Client: My target is a bacterial type II restriction endonuclease of the BsuBI/PstI family, possibly just one domain: DGLFRPSLGVTVDSHGKMPDVVLYDRKRDWLLLCEAVTSHGPVDGKRHQELEKLFRDSKAGLVYVSAFPDRATMRKYLADIAWETEAWAADAPTHLMHFNGERFLGPYG

The starting design is a 76-residue minibinder: GDDDDAADNLEVIKLSPKALFLSKADKADNPDEKAVLALPFPDPDSDNPNRRVLYLVVQSKKGPSARKIGTYTDPQ

Predicted complex (target, then binder):
């Protein structure tokens, strides 16, 4: 279960728990580190730090995602989701919830 | 087409079997595939910054992959 991609500059230490889903966005040079919240918790503060350490040698930028089957499940974990991460729910698949709200973004649209 | 840069842009490095069944919406469309999640990305083929591509991350007999399942304009 140790994921290894030297071409991306990613070396994964077998001591750490890998995220459920790892995606790579080629044009942005991002690794998306996704936890599927079906039997485990979301990317909380502790998990965020664990993943940052696990992927510390990555040349790609790191994006953290908590993926939920629905927003009702997301609601149960809302207080646990770490700042500077993303949340996604399958019942609203076209949008992300950005946990970065240090300021208003302004009017939408 | 459906096979151009947008589909090739997102690579699935790892997909845990525990992540299956996050979305039930796509089971009927492709019975040989199990959908895991869908993620919105900017459309690399559009000059409109509000244009989005929705990728579906799936598990199939050939392994995990990502494919484009639609485009739309976010009314930002």
């Amino acid at each position: 279960d140790g994921l290894f991609r030297p071409s991306l500059g990613v070396t994964v230490d077998s001591h750490g728990k890998m995220p459920d889903v790892v995606l790579y966005d080629r044009k942005r040079d991002w690794l998306l580190l996704c936890e599927a919240v079906t039997s485990h918790g979301p990317v909380d503060g502790k998990r965020h730090q664990e993943l940052e350490k696990l992927f510390r040698d990555s040349k790609a930028g790191l994006v953290y995602v908590s993926a939920f089957p629905d927003r009702a499940t997301m609601r149960k974990y809302l207080a646990d989701i770490a700042w500077e991460t993303e949340a996604w729910a399958a019942d609203a698949p076209t949008h992300l919830m950005h946990f970065n709200g240090e300021r208003f973004l302004g009017p939408y649209g | 087409g459906d096979d151009d840069d947008a589909a090739d842009n997102l690579e699935v490095i790892k997909l845990s079997p525990k992540a299956l069944f996050l979305s039930k919406a796509d089971k009927a469309d492709n019975p040989d595939e199990k959908a895991v999640l869908a993620l919105p990305f900017p459309d690399p083929d559009s000059d409109n910054p509000n244009r989005r591509v929705l990728y579906l991350v799936v598990q199939s007999k050939k392994g995990p992959s990502a494919r484009k399942i639609g485009t739309y304009t976010d009314p930002q």

What does the site look like?

Consultant: The binder's first strand pairs with the target strand running from D20 to Y24. Nearby, other binder side chains cover target V21, L23 and W88 and reach the target loop around T94. All structures and binding effects here are computed predictions, not laboratory measurements. We compare each variant with the working design, the best so far.

Client: If V12M were built, would it bind better than the start?

Consultant: Probably not; it is predicted to fall far short. Binder V12, in the first strand, rests against target L23, whereas methionine leaves the binder without a reliable placement. The longer side chain may not fit where compact, strand-favoring valine does.

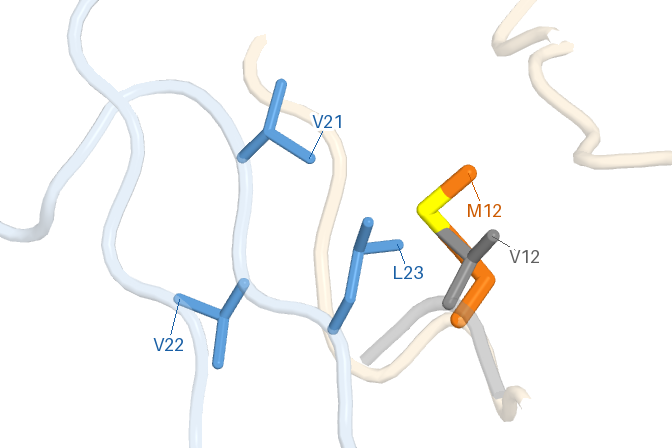
V12M near target V21, V22 and L23, with the old side chain gray, the new one orange and target residues blue. Only one of the repeated predictions is pictured each time, with dashes for its possible hydrogen bonds; the text counts only contacts that most of the models share.

Client: What would you expect from P44N?

Consultant: Expect roughly unchanged binding. This binder loop position touches target K27 with either residue. Asparagine's amide adds a hydrogen bond to target R28, to no evident benefit.

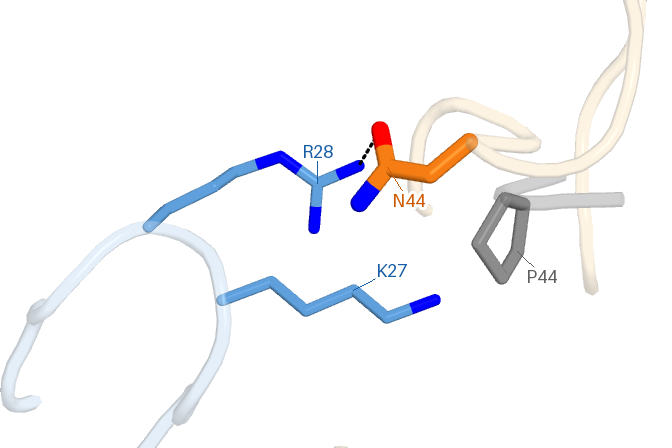
P44N beside target K27 and R28.

Client: Up, down or flat: binding after K18Q/Y72A?

Consultant: Flat, by prediction. In the binder's second helix, K18 grazes target T38 and H40, and glutamine only brushes target D20, A36, T38 and S39. In the fourth strand, alanine gives up Y72's packing and hydrogen bond with target T94. Those contacts look dispensable, although the replacements could offset each other.

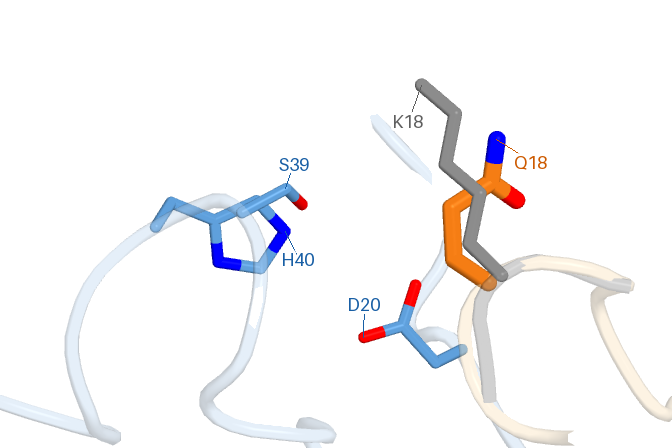
K18Q with target D20, S39 and H40.

Client: Would E11N beat the working design?

Consultant: Probably not; they are predicted to be even. Binder E11, in the first strand, forms salt bridges with target R5 and R26. Neutral asparagine loses them, and binder I13 loses touch with target R5. However, the new residue leans on target R26 and keeps the backbone hydrogen bond to target Y24, which may matter more than charge.

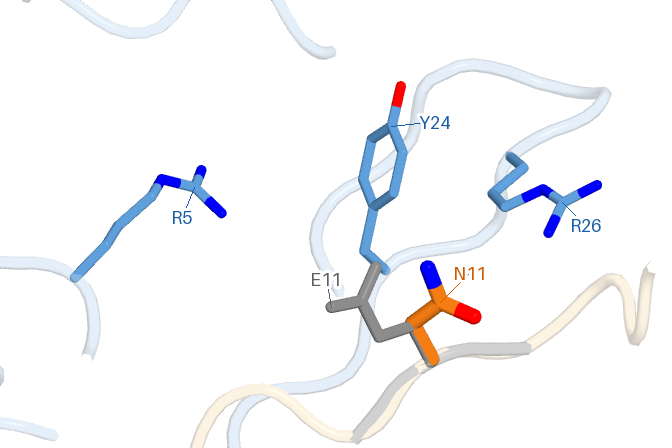
E11N among target R5, Y24 and R26.

Client: What should happen with F21A?

Consultant: Expect stronger binding, probably. Binder F21, in the second helix, has no consistent target contact, while alanine sits against target T38. Binder K24 also gains a salt bridge to target D70. Removing the bulky ring may let the helix settle closer. F21A enters the working design.

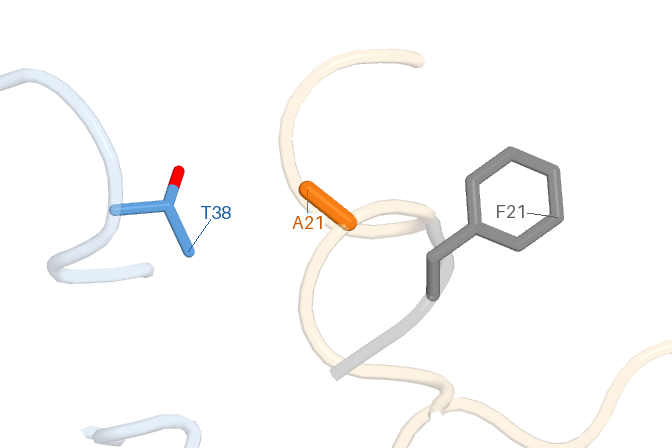
F21A next to target T38.

Client: Does K14I move binding up, down or neither?

Consultant: Neither, in the model. Binder K14, in the first strand, lies against target M18 and V22 and hydrogen-bonds to the backbone of target P19. Isoleucine loses that bond but retains the packing and strand pairing, and reaches target L3. Nonpolar contact seems an adequate substitute.

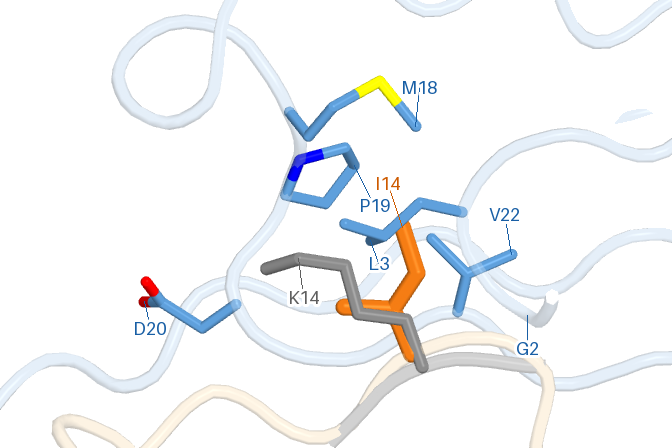
K14I with target L3, M18, P19 and V22.

Client: Suppose K14A were made. Would it bind better?

Consultant: Probably not; the prediction is a tie. Alanine keeps the packing and backbone bond with target V22 but no longer reaches target M18 or P19. Binder L15's contact with target V21 also goes, as does binder K24's salt bridge. Lysine's long side chain apparently contributes little overall.

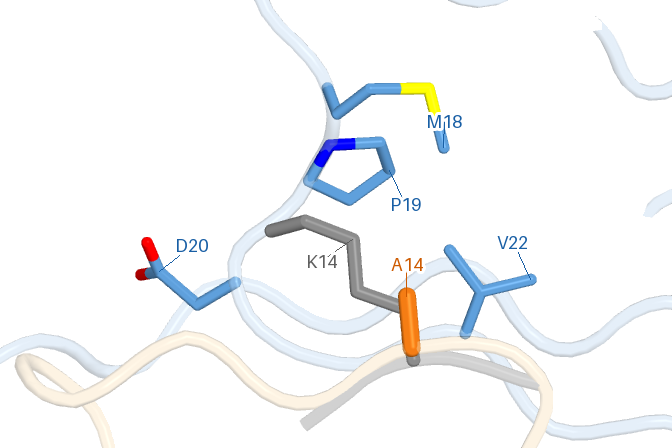
K14A with target M18, P19, D20 and V22.

Client: What do you expect of K24W?

Consultant: Expect about the same binding. In the second helix, binder K24 touches target P69 and pairs with target D70; tryptophan instead lies against target A90 and P93. A charged contact is exchanged for nonpolar ones without a net gain.

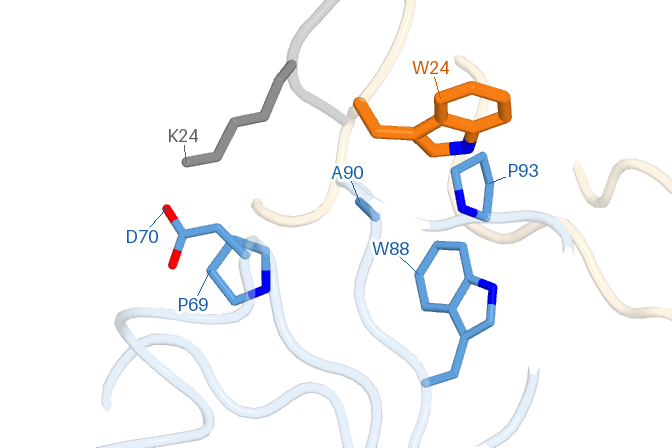
K24W near target P69, D70, A90 and P93.

Client: Up, down or flat for I13L?

Consultant: Flat is the prediction. Leucine preserves this first-strand residue's backbone bond to target V22 and its packing with target V22 and Y24, losing the contact with target R5. Either hydrophobic shape appears to serve.

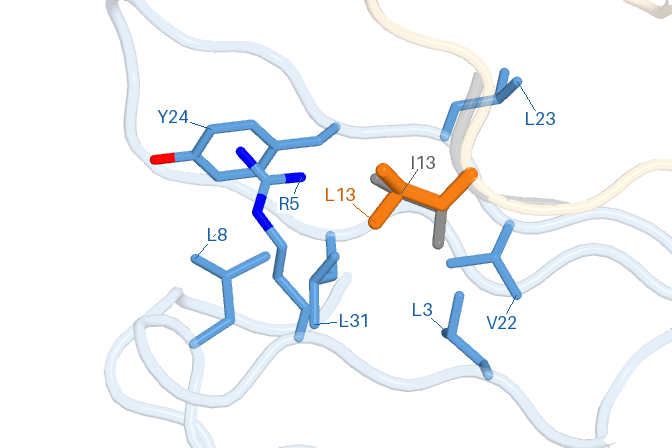
I13L beside target R5, V22 and Y24.

Client: Would N9T/K14L outdo the working design?

Consultant: Probably not; modelled binding is level. Binder N9, just before the first strand, hydrogen-bonds to target D25, R26 and K27, while threonine keeps only the backbone pairing with target R26. Leucine at binder position 14 still covers target M18 and V22 but drops the bond to target P19. Elsewhere, binder Y72 gains packing with target T94 and binder D74 bonds to target H95, while binder K24's salt bridge goes. Gains and losses may cancel.

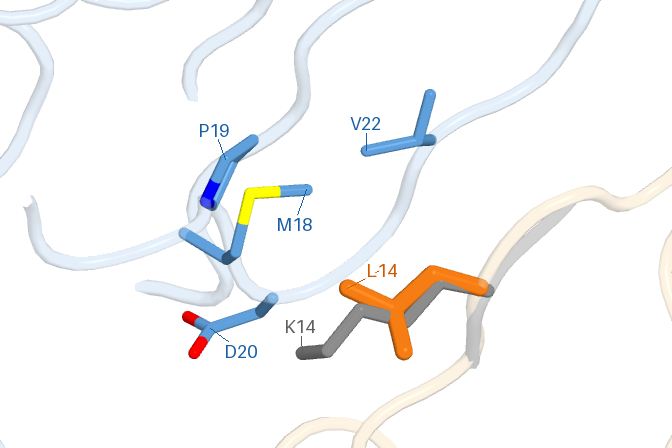
K14L alongside target M18, P19, D20 and V22.

Client: How would you expect E11D/V12F to fare?

Consultant: Expect much weaker binding. The shorter aspartate keeps the backbone bond to target Y24 and the salt bridge to target R26, but loses target R5. Phenylalanine, like valine, touches target L23. Around them, binder N9, L10 and I13 lose contacts with target R26, L23 and R5, respectively. Given V12M, I suspect bulk at position 12 disturbs the strand, but this variant does not separate the replacements.

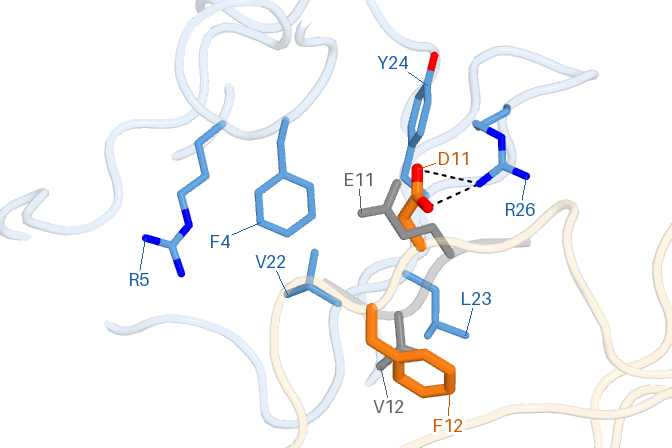
E11D/V12F with target R5, L23, Y24 and R26.

Client: Which way does binding go with E11R?

Consultant: It is predicted to stay flat. Arginine forfeits glutamate's salt bridges and brings positive charge near target R5, which binder I13 no longer touches. The backbone bond to target Y24 and packing against target R26 survive. As with E11N, charge here seems secondary.

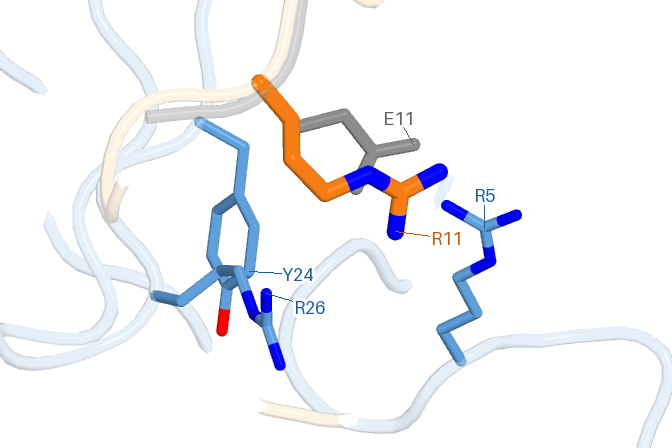
E11R near target R5, Y24 and R26.

Client: If L10D were built, would it bind more tightly?

Consultant: Probably not; it is predicted to be far weaker. Binder L10, in the first strand, nestles against target L23 and D25. With aspartate, no dependable bound arrangement emerges. Plausibly, it strips away hydrophobic contact while setting one acid beside another.

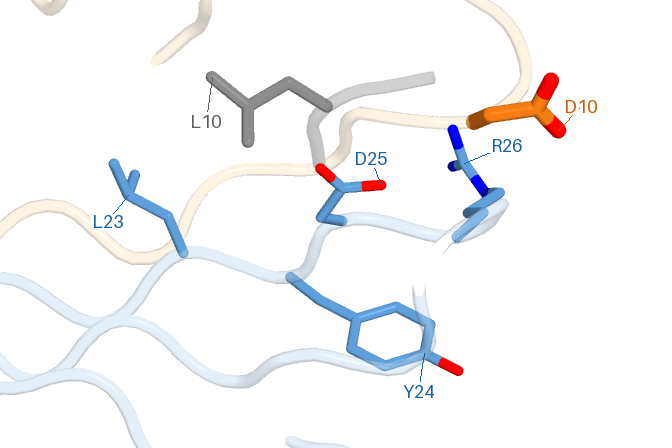
L10D laid onto the earlier design's pose, with target L23, Y24, D25 and R26.

Client: And what would you expect from L10N?

Consultant: Expect far weaker binding too. Again leucine's packing gives way to an uncertain placement of the binder. Since asparagine is neutral, charge repulsion cannot explain both results. Losing the hydrophobic cover over target L23 is the likelier shared cause.

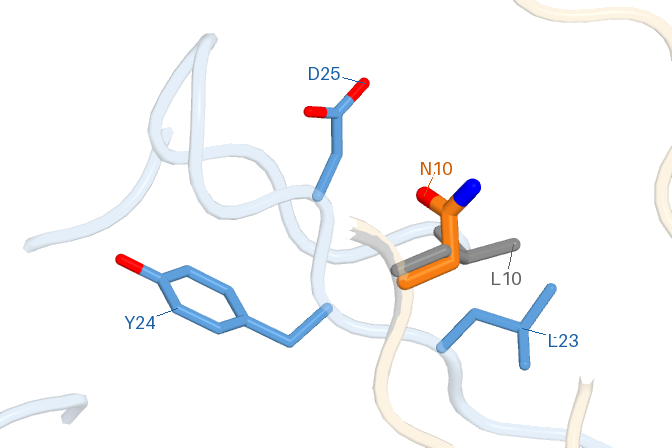
L10N beside target L23, Y24 and D25.

Client: Up, down or flat after K14F/L54Q?

Consultant: Up, by prediction. Phenylalanine loses lysine's bond to target P19 but keeps the strand pairing and spreads across target F4, M18, D20 and V22. In the binder's third strand, glutamine retains leucine's contact with target T94 and adds a hydrogen bond to the backbone of target P93. Binder L15's packing and K24's salt bridge are lost. The broad ring, the amide or both could be responsible, and both join F21A in the working design.

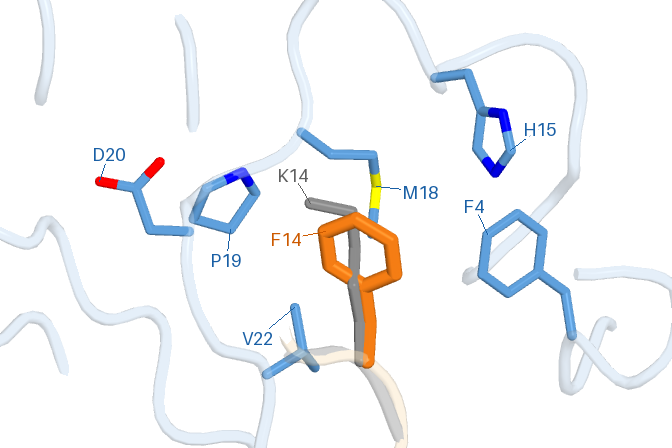
K14F among target F4, M18, D20 and V22.

Client: Would adding D26V beat that?

Consultant: Most likely, yes; predicted binding improves. Binder D26, in a loop after the second helix, makes no lasting target contact. Valine rests on target W88, and binder A25 now meets target P69. A nonpolar side chain presumably suits the tryptophan ring better than a carboxylate does. The working design takes on D26V.

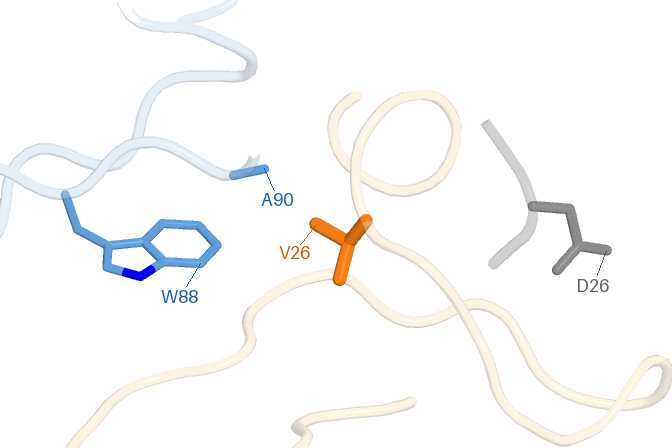
D26V near target W88 and A90, with the old binder laid onto the new pose.

Client: What would A38L do?

Consultant: Expect little change in binding. This second-strand position keeps its backbone hydrogen bond to target W88, and the longer leucine reaches target P93. Binder D8 and P44 gain backbone bonds to target R26 and K27, respectively, but binder Q54 loses its bond to target P93. That may be an even trade, and alanine stays.

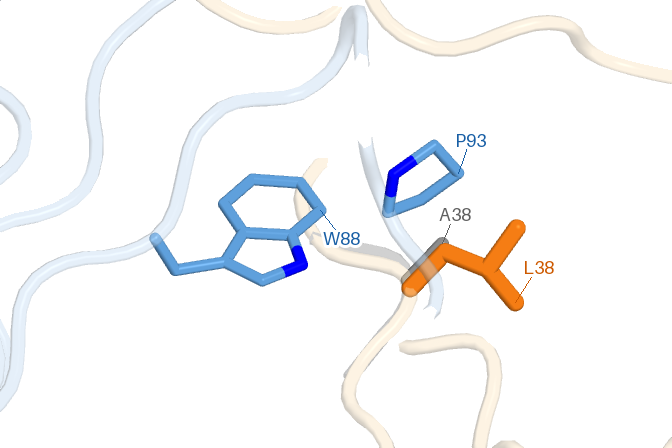
A38L with target W88 and P93.

Client: Is binding up, down or flat with F14H/L37F?

Consultant: Down, in the prediction. Histidine keeps the strand pairing and contact with target M18 and V22, but loses target L3 and D20, which binder F14 touches in the working design. In the second strand, binder L37 lies on target V21 and W88; phenylalanine adds target L23, C34 and A67. Histidine may be too polar or the new phenylalanine too crowded, but the contacts do not settle which.

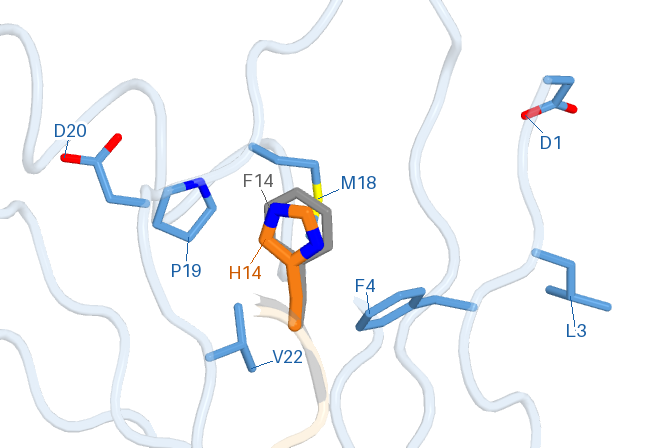
F14H near target L3, M18, D20 and V22.

Client: Which design comes out best overall?

Consultant: The one carrying K14F/F21A/D26V/L54Q, which has a confidently modelled interface and is predicted to bind far better than the start: GDDDDAADNLEVIFLSPKALALSKAVKADNPDEKAVLALPFPDPDSDNPNRRVQYLVVQSKKGPSARKIGTYTDPQ

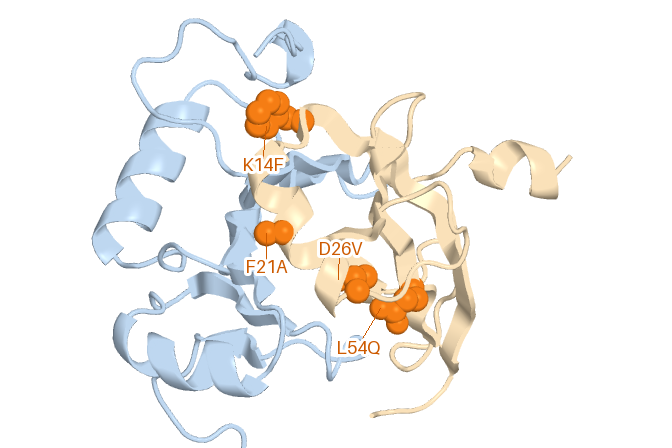
The whole final complex, with the target pale blue, the binder pale orange and the side chains of K14F/F21A/D26V/L54Q as orange spheres.

Client: So what does this target want from a binder?

Consultant: The predictions favor a strand that pairs with the backbone of target V22 and Y24 and presents leucine at binder position 10 and compact valine at 12 to target L23. They favor small alanine at binder position 21, facing target T38, and nonpolar valine at 26, joining binder L37 and L39 on target W88. Phenylalanine at binder position 14 and glutamine at 54 are favored as a pair.

There is latitude in the charge at binder position 11 and in the side chains at 13, 24, 38 and 44, and extra contacts alone do not ensure better predicted binding. The predictions argue against polar or acidic residues at binder position 10, larger side chains at 12, and histidine at 14 combined with phenylalanine at 37.